# Fitting a nanobody to a DUF2147 surface

A binding site that mixes exposed hydrocarbon with charge poses a double problem: the binder must cover the nonpolar groups without leaving polar ones unpartnered. The target here, a DUF2147 domain-containing protein from Alphaproteobacteria, offered such a site, with valine-rich strands beside a loop and nearby charged residues.

Target sequence: MRTRVLALIAGLLAAMTPPAAKARGLEGFWRMDDPLEGMQAVLEVYTCRGESTLCGKIAAVVGPNIDRRDYLNNELLRGLKAQRDGTYKGKLKMPVGRLPALNAVVEKRGQNSIHFQACFFGQCRSGTMSRLQ

Starting nanobody (VHH) sequence: QVQLVESGGGLVQAGGSLRLSCAASGYLSDDRVVGWFRQAPGKEREGVAAMLLKRDITLYADSVKGRFTISRDKGKNTVYLQMDSLKPEDTATYYCAAGRKHFSESSVDQWGQGTQVTVSS

Predicted structure:
């Protein structure tokens, strides 16, 4: 009787646990809100292999002149690490071969939107993305 | 080997609508991108709409965004392109295509035969 009571309490606690998926980080698919040079792009964010940080790659893209854009074949974001202020910081790999990786800051704006910023010597580019699915 | 067969092309007045179908013979894995290219006379073939099958994620070129809608019916193994608010500049041969992550001619490994869409003013 006591063993069954403990099992029932454990089962009730497990059944009452809310899903944590809504509070998870940036993992998933994101659509760029503004066209990039006439292209629409989707980014996939995932845990970097063998690391605790997040990575990002182009999952799909449609638009003109895609074959002339080598950067669409690369993992673009690396080392995104959650900060105490709720942002993520990491590196944006520029597709143009000799440029250094840029410092990137990603901020969640609710559960389904992000704002990103990447800067090089004070020149910054920013935008928003919407979560898919 | 997957074969793609388009249908639904034709002549339509500006402002009208058409729905293209692309029936696939064989299995399309979730890592594929399936969609549509078009080629007007004297122009390069361009991707206009695509779907990443893993999550049915849709993408559109800026020139058709808001007017064209890609969808699919898994049961019929068919991808559709609903084309609304058609303009004379949409006149082209439309090709169904299947490929990998970015939707470009170099990434396409299966092409349909094409279907003509003509939009009269």
């Amino acid at each position: 009787m006591r063993t069954r009571v403990l099992a029932l309490i454990a089962g009730l606690l497990a059944a009452m646990t809310p899903p944590a998926a809504k509070a998870r980080g940036l993992e998933g698919f994101w659509r760029m809100d503004d066209p990039l040079e006439g292209m629409q792009a989707v980014l996939e964010v995932y845990t970097c292999r063998g690391e605790s940080t997040l990575c990002g790659k182009i999952a799909a893209v449609v638009g003109p002149n895609i074959d002339r854009r080598d950067y669409l074949n690369n993992e673009l974001l690396r080392g995104l690490k959650a900060q105490r202020d709720g942002t993520y910081k990491g590196k944006l790999k520029m597709p143009v071969g000799r440029l250094p990786a840029l410092n990137a800051v990603v901020e969640k704006r609710g559960q389904n939107s992000i704002h990103f910023q990447a800067c090089f010597f004070g020149q910054c580019r920013s935008g928003t993305m919407s979560r898919l699915q | 080997q997957v074969q793609l067969v388009e249908s639904g092309g034709g002549l339509v007045q500006a402002g009208g609508s058409l729905r293209l179908s692309c029936a696939a013979s064989g299995y399309l894995s979730d890592d594929r991108v399936v969609g549509w290219f078009r080629q007007a006379p004297g122009k390069e073939r361009e991707g206009v709409a695509a779907m990443l099958l893993k999550r049915d994620i849709t993408l559109y070129a800026d020139s058709v965004k808001g007017r064209f809608t890609i969808s699919r019916d898994k049961g019929k193994n068919t991808v559709y392109l609903q084309m609304d608010s058609l303009k004379p500049e949409d006149t082209a041969t439309y090709y169904c295509a299947a490929g990998r992550k970015h939707f470009s001619e170099s990434s396409v490994d299966q092409w349909g035969q094409g279907t003509q869409v003509t939009v009269s003013s």

Numbering is sequential along each chain and follows no antibody scheme. All structures were modeled, so every effect on binding is a prediction rather than a measurement.

At the start, the binder's CDR2 lay across target F29, V42 and V62, while CDR3 reached from target V61 toward D67 and N73. Each trial edited the best design so far, called the parent.

## Trial 1: A50D+S104D

Binder A50, in CDR2, grazed target V62, and S104, in CDR3, rested on target I66 and hydrogen-bonded to D67. When A50D+S104D was introduced, the predicted complex was far weaker. No reliable pose emerged. Carboxylates beside a valine and an aspartate plausibly brought desolvation and repulsion, although the edits were not separated.

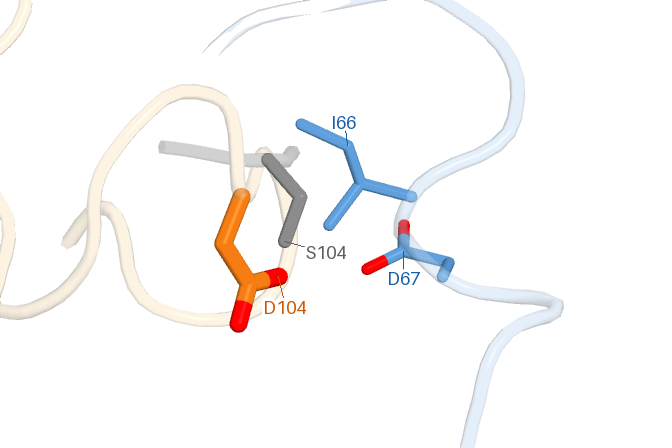
S104D laid onto the parent's pose, with the old side chain gray, the new one orange, and target I66 and D67 blue. Throughout, dashed lines are the polar contacts of just the one model drawn; the text counts only contacts that most of the models share.

## Trial 2: E105R

Binder E105, in CDR3, made only glancing contact with target D67. The modeled complex suggested that E105R tightened binding, and the variant became the parent. R105 formed a salt bridge and a backbone hydrogen bond with D67. Replacing a like charge with an opposite one was the likely benefit.

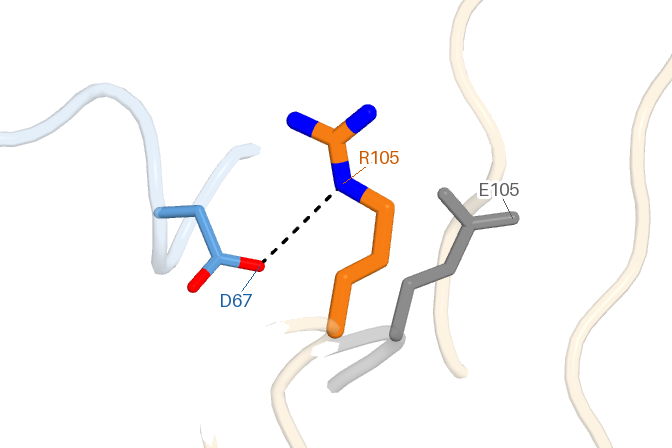
E105R beside target D67.

## Trial 3: S106G

Binder S106, in CDR3, hydrogen-bonded to target D67 through both side chain and backbone. The S106G variant was predicted to engage the target far less strongly than the parent did. Only the backbone bond survived. Losing the hydroxyl, together with glycine's flexibility, may have unsettled the loop.

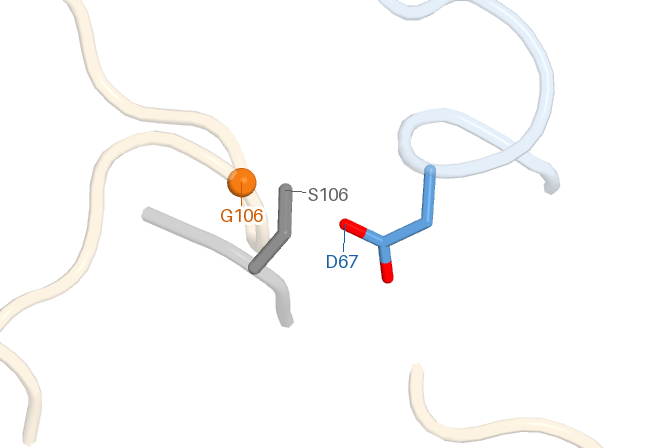
S106G beside target D67.

## Trial 4: L52P+T58S+L59A

In the binder's CDR2, L52 touched target A59, the T58 backbone bonded to target R31, and L59 covered target Q40 to V42 and A60 to V62. With L52P+T58S+L59A in place, the computed complex was much weaker. The binder could not be placed with confidence. Alanine probably left the valine patch uncovered, but proline could also have distorted CDR2.

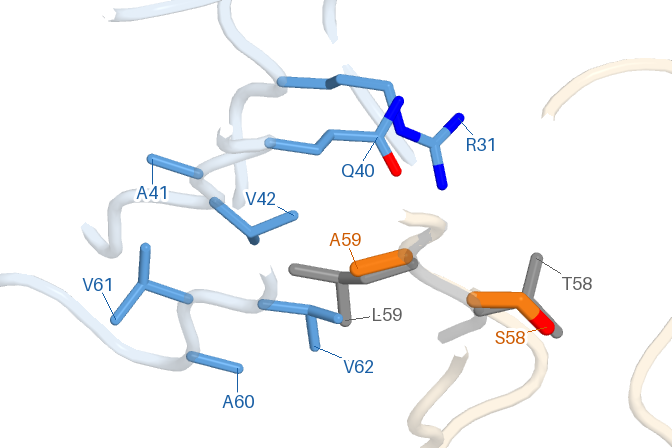
L59A and T58S laid onto the parent's pose, near target R31, Q40, V42 and V62.

## Trial 5: H102L+F103L

In CDR3, binder H102 lay against target V61 and L72, while F103 touched target V62 and paired backbones with V61. Modeling suggested that H102L+F103L greatly loosened binding. L102 kept both neighbors, but L103 lost the backbone pairing and merely brushed target V61 and I66. That pointed to position 103, without isolating it.

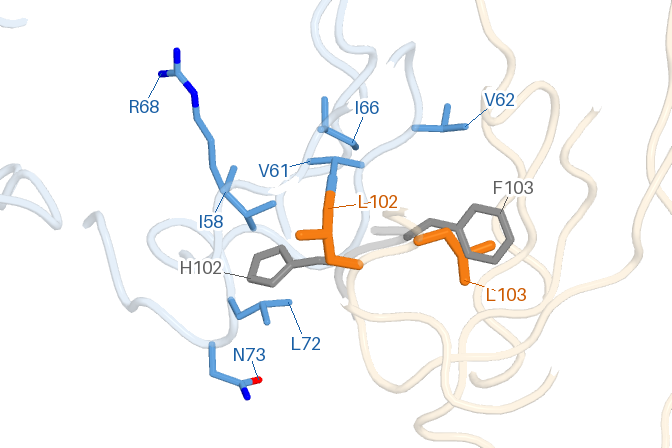
H102L and F103L with target V61, V62, I66 and L72.

## Trial 6: V33T

Binder V33, in CDR1, just reached target A60. The V33T variant was expected to engage the target less strongly than the parent. T33 held no lasting contact, and a salt bridge from binder E44 to target R68 disappeared. A hydroxyl may have suited this nonpolar spot poorly, but the contacts gave no clear explanation.

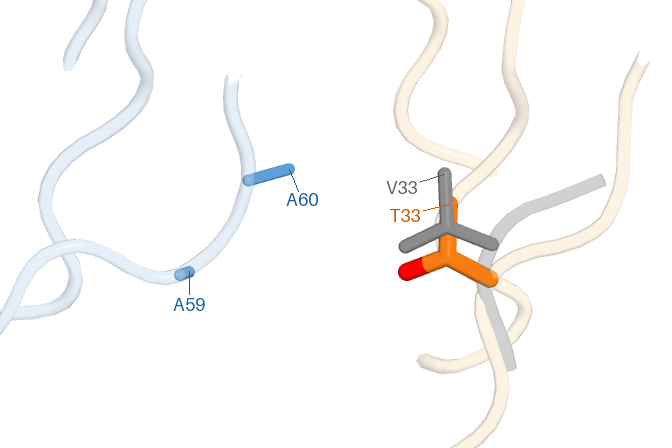
V33T near target A59 and A60.

## Trial 7: R55Y+T58N

In CDR2, binder R55 leaned on target F29, and the T58 backbone bonded to target R31. When R55Y+T58N was introduced, the modeled complex was far weaker. Y55 retained F29 and added a backbone bond to target Q133, but N58 lost steady contact and binder I57 left target V42. CDR2 may therefore have sat less snugly on the strands.

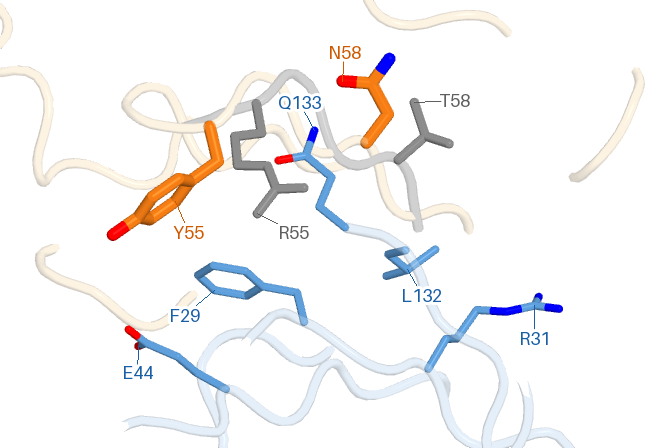
R55Y and T58N with target F29, R31 and Q133.

## Trial 8: K54R+H102F

Binder K54, in CDR2, touched target F29, and H102 touched target V61 and L72. The modeled complex suggested that K54R+H102F tightened binding, and both edits were carried forward. R54 kept F29 and formed a salt bridge with target E44, while F102 settled among target V61, I66, R68 and Y71. Arginine's reach and phenylalanine's nonpolar ring could each have helped. Binder E44 again lost its bridge to target R68, so that pair appeared dispensable.

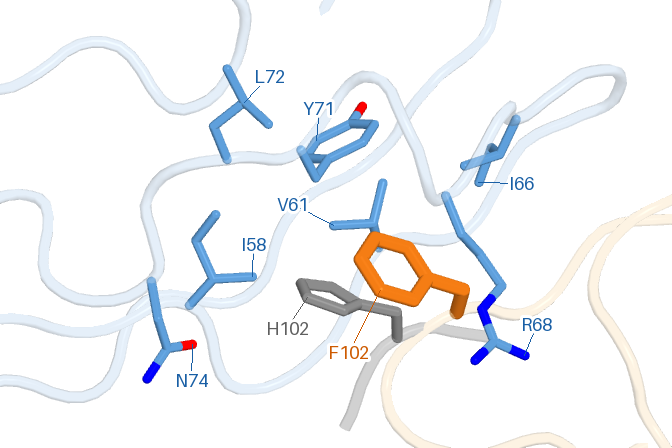
H102F among target V61, I66, R68, Y71 and L72.

## Trial 9: L52S+F103Y

Binder L52 rested on target A59, while F103 touched target V62 and paired backbones with V61 and G63. In the prediction, the L52S+F103Y variant engaged the target much less strongly than the parent. Its pose was uncertain. Each edit brought a hydroxyl to a nonpolar contact, and either might have been costly to bury.

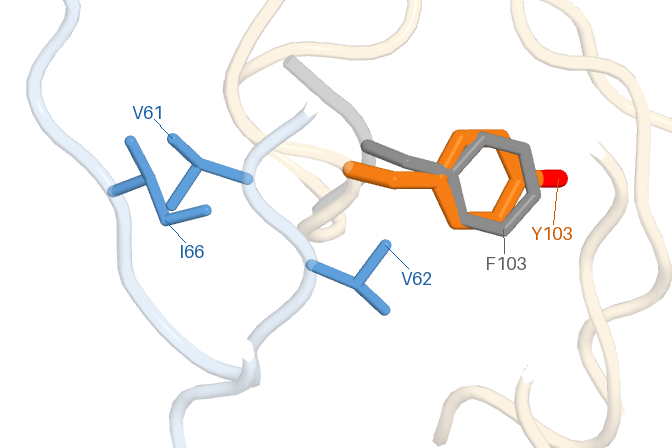
F103Y laid onto the parent's pose, near target V61, V62 and I66.

## Trial 10: A50L+R54Q

Binder A50 skimmed target V62, and R54 touched target F29 and paired with target E44. Introducing A50L+R54Q made the predicted complex far weaker. L50 reached target A60, but Q54 kept only F29. Binder I57 also left target V42, and F102 left target I66. The missing salt bridge, crowding by leucine, or both could account for the result.

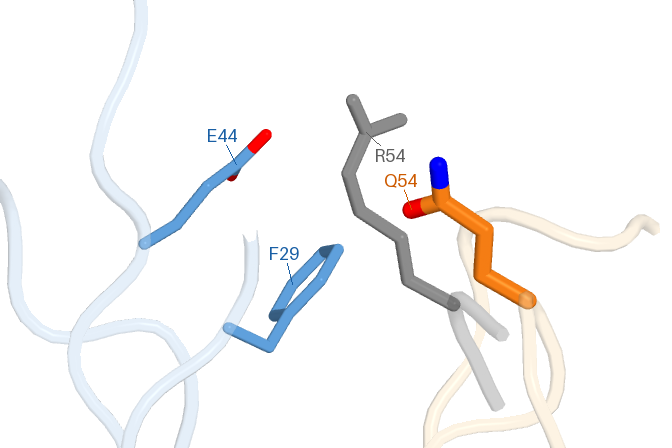
R54Q with target F29 and E44.

## Trial 11: A50K+L52I+K101S

Binder A50 and L52 bordered target V62 and A59, respectively. In CDR3, K101 touched target I58, paired backbones with V61 and hydrogen-bonded to N74. The model indicated that A50K+L52I+K101S loosened binding sharply. No dependable pose was found. A long, charged lysine beside the valine patch was one plausible cause, though the other edits could have contributed.

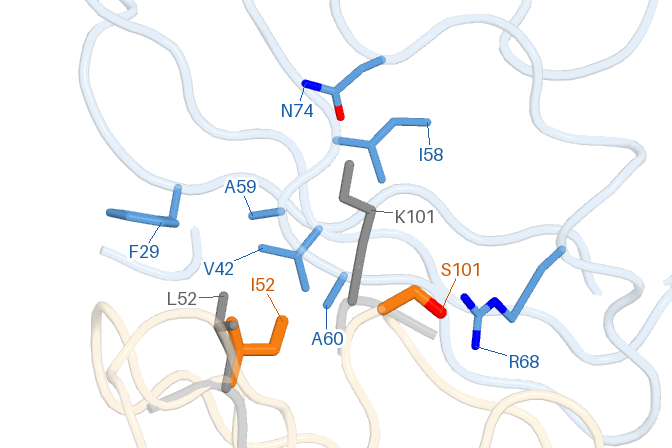
K101S and L52I laid onto the parent's pose, near target F29, I58, A59 and N74.

## Trial 12: R54L+I57L+K101F

Binder R54 paired with target E44, I57 nestled against target F29, V42, L132 and Q133, and K101 contacted target I58, V61 and N74. The R54L+I57L+K101F variant was computed to bind far less strongly than the parent. Without a trustworthy pose, its contacts were unknown. Removing two charged side chains may have cost polar pairings, and leucine may have fitted differently from isoleucine.

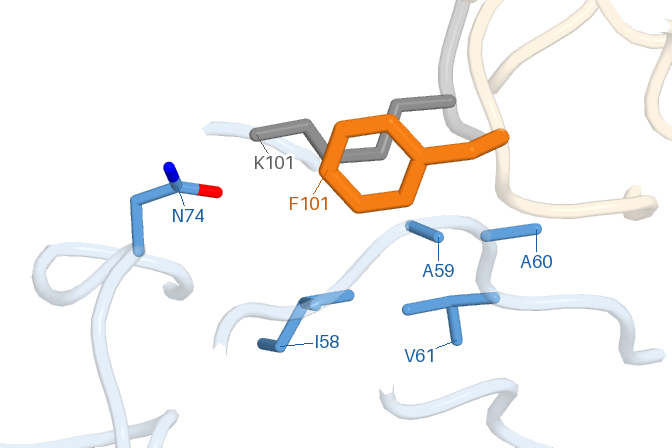
K101F laid onto the parent's pose, near target I58, V61 and N74.

## Trial 13: R55S+S104H+S106A

Binder R55 touched target F29 and made a backbone bond to Q133. S104 lay against target I66, which S106 now only grazed. When R55S+S104H+S106A was introduced, the predicted complex was weaker. S55 kept only the backbone bond, A106 had no stable contact, and H104 bonded to the target's I66 backbone and reached Y71. The pose shifted, however, separating binder L52 from target A59 and breaking the pairing of binder K101 with target V61. Those losses probably outweighed the local gains.

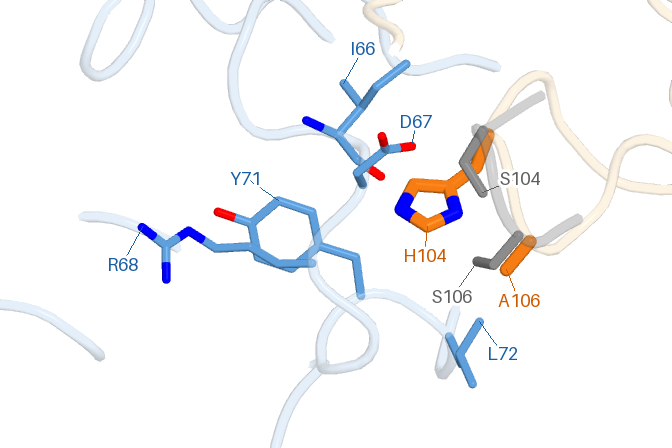
S104H and S106A near target I66, D67 and Y71, with the parent laid onto the variant's pose.

## Trial 14: D56E

Binder D56, in CDR2, scarcely met target Q133. The modeled complex suggested that D56E left binding about the same, and the parent was retained. E56 made equally light contact. An extra methylene with unchanged charge presumably mattered little at the rim.

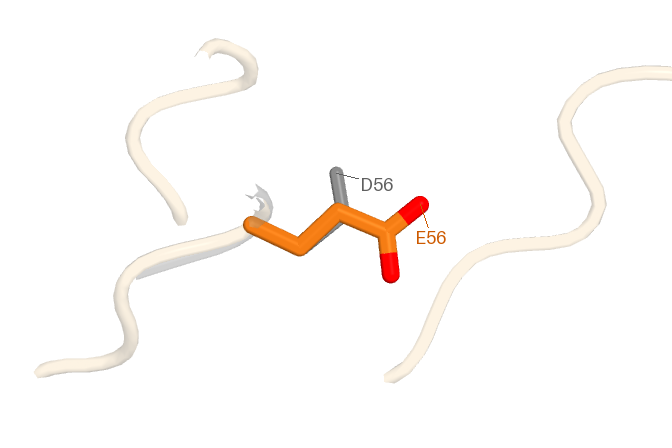
D56E, with no target residue close enough to be drawn.

## Trial 15: R32Y+R55G+K101N

Binder R32, in CDR1, had no persistent target contact. R55 met target F29 and Q133, and K101 met target I58, V61 and N74. The R32Y+R55G+K101N variant was predicted to engage the target more strongly than the parent, and replaced it. Y32 stayed off the target, G55 kept the backbone bond to Q133, and N101 retained the V61 pairing while bonding to the target's A59 backbone. Binder S107 gained hydrogen bonds to target I66 and R68, and binder D109 formed a salt bridge with R68. CDR3 seemed better seated, although no single edit could be credited.

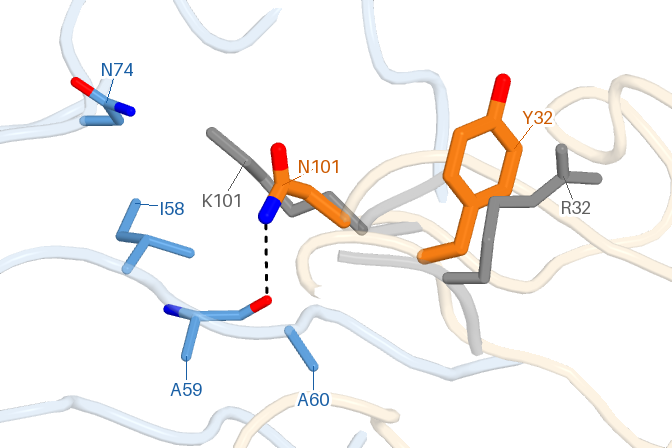
K101N and R32Y with target I58, A59, A60 and N74.

## What the target asks of a binder

The best design carried R32Y+K54R+R55G+K101N+H102F+E105R. Its interface was confidently modeled, and its predicted binding was far better than that of the start.

Final sequence: QVQLVESGGGLVQAGGSLRLSCAASGYLSDDYVVGWFRQAPGKEREGVAAMLLRGDITLYADSVKGRFTISRDKGKNTVYLQMDSLKPEDTATYYCAAGRNFFSRSSVDQWGQGTQVTVSS

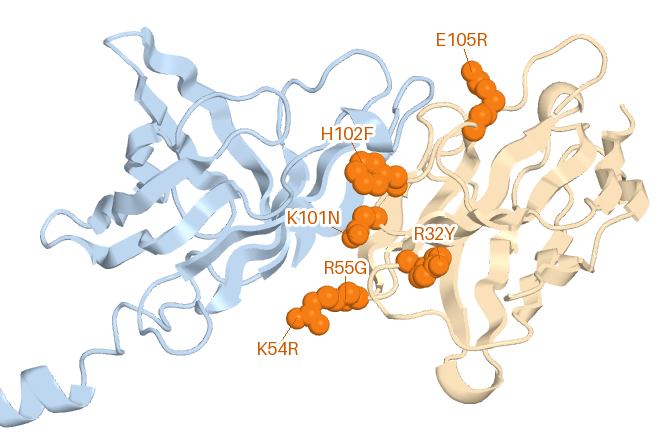
The final complex, with the target pale blue, the binder pale orange and side chains that differ from the start as orange spheres.

The predictions favored a hydrophobic center: binder L52, I57 and L59 over target F29, A59, V42 and V62, and phenylalanines at binder 102 and 103 around target V61, V62 and I66. Binder N101 and F103 secured this center by pairing with the target's backbone.

Around it, they favored complementary charge, with binder R54 at target E44 and binder D109 at target R68. Arginine was also preferred to glutamate at binder 105, although its bridge to target D67 was not among the final contacts. Small hydroxyl side chains at binder 104, 106 and 107 bonded to the target's I66 backbone.

The predictions disfavored glycine at binder 106 and threonine at 33, each tested alone. Combined edits argued, less directly, against bulk or charge at binder 50, an acid at 104, and replacing L52, T58, L59 or F103.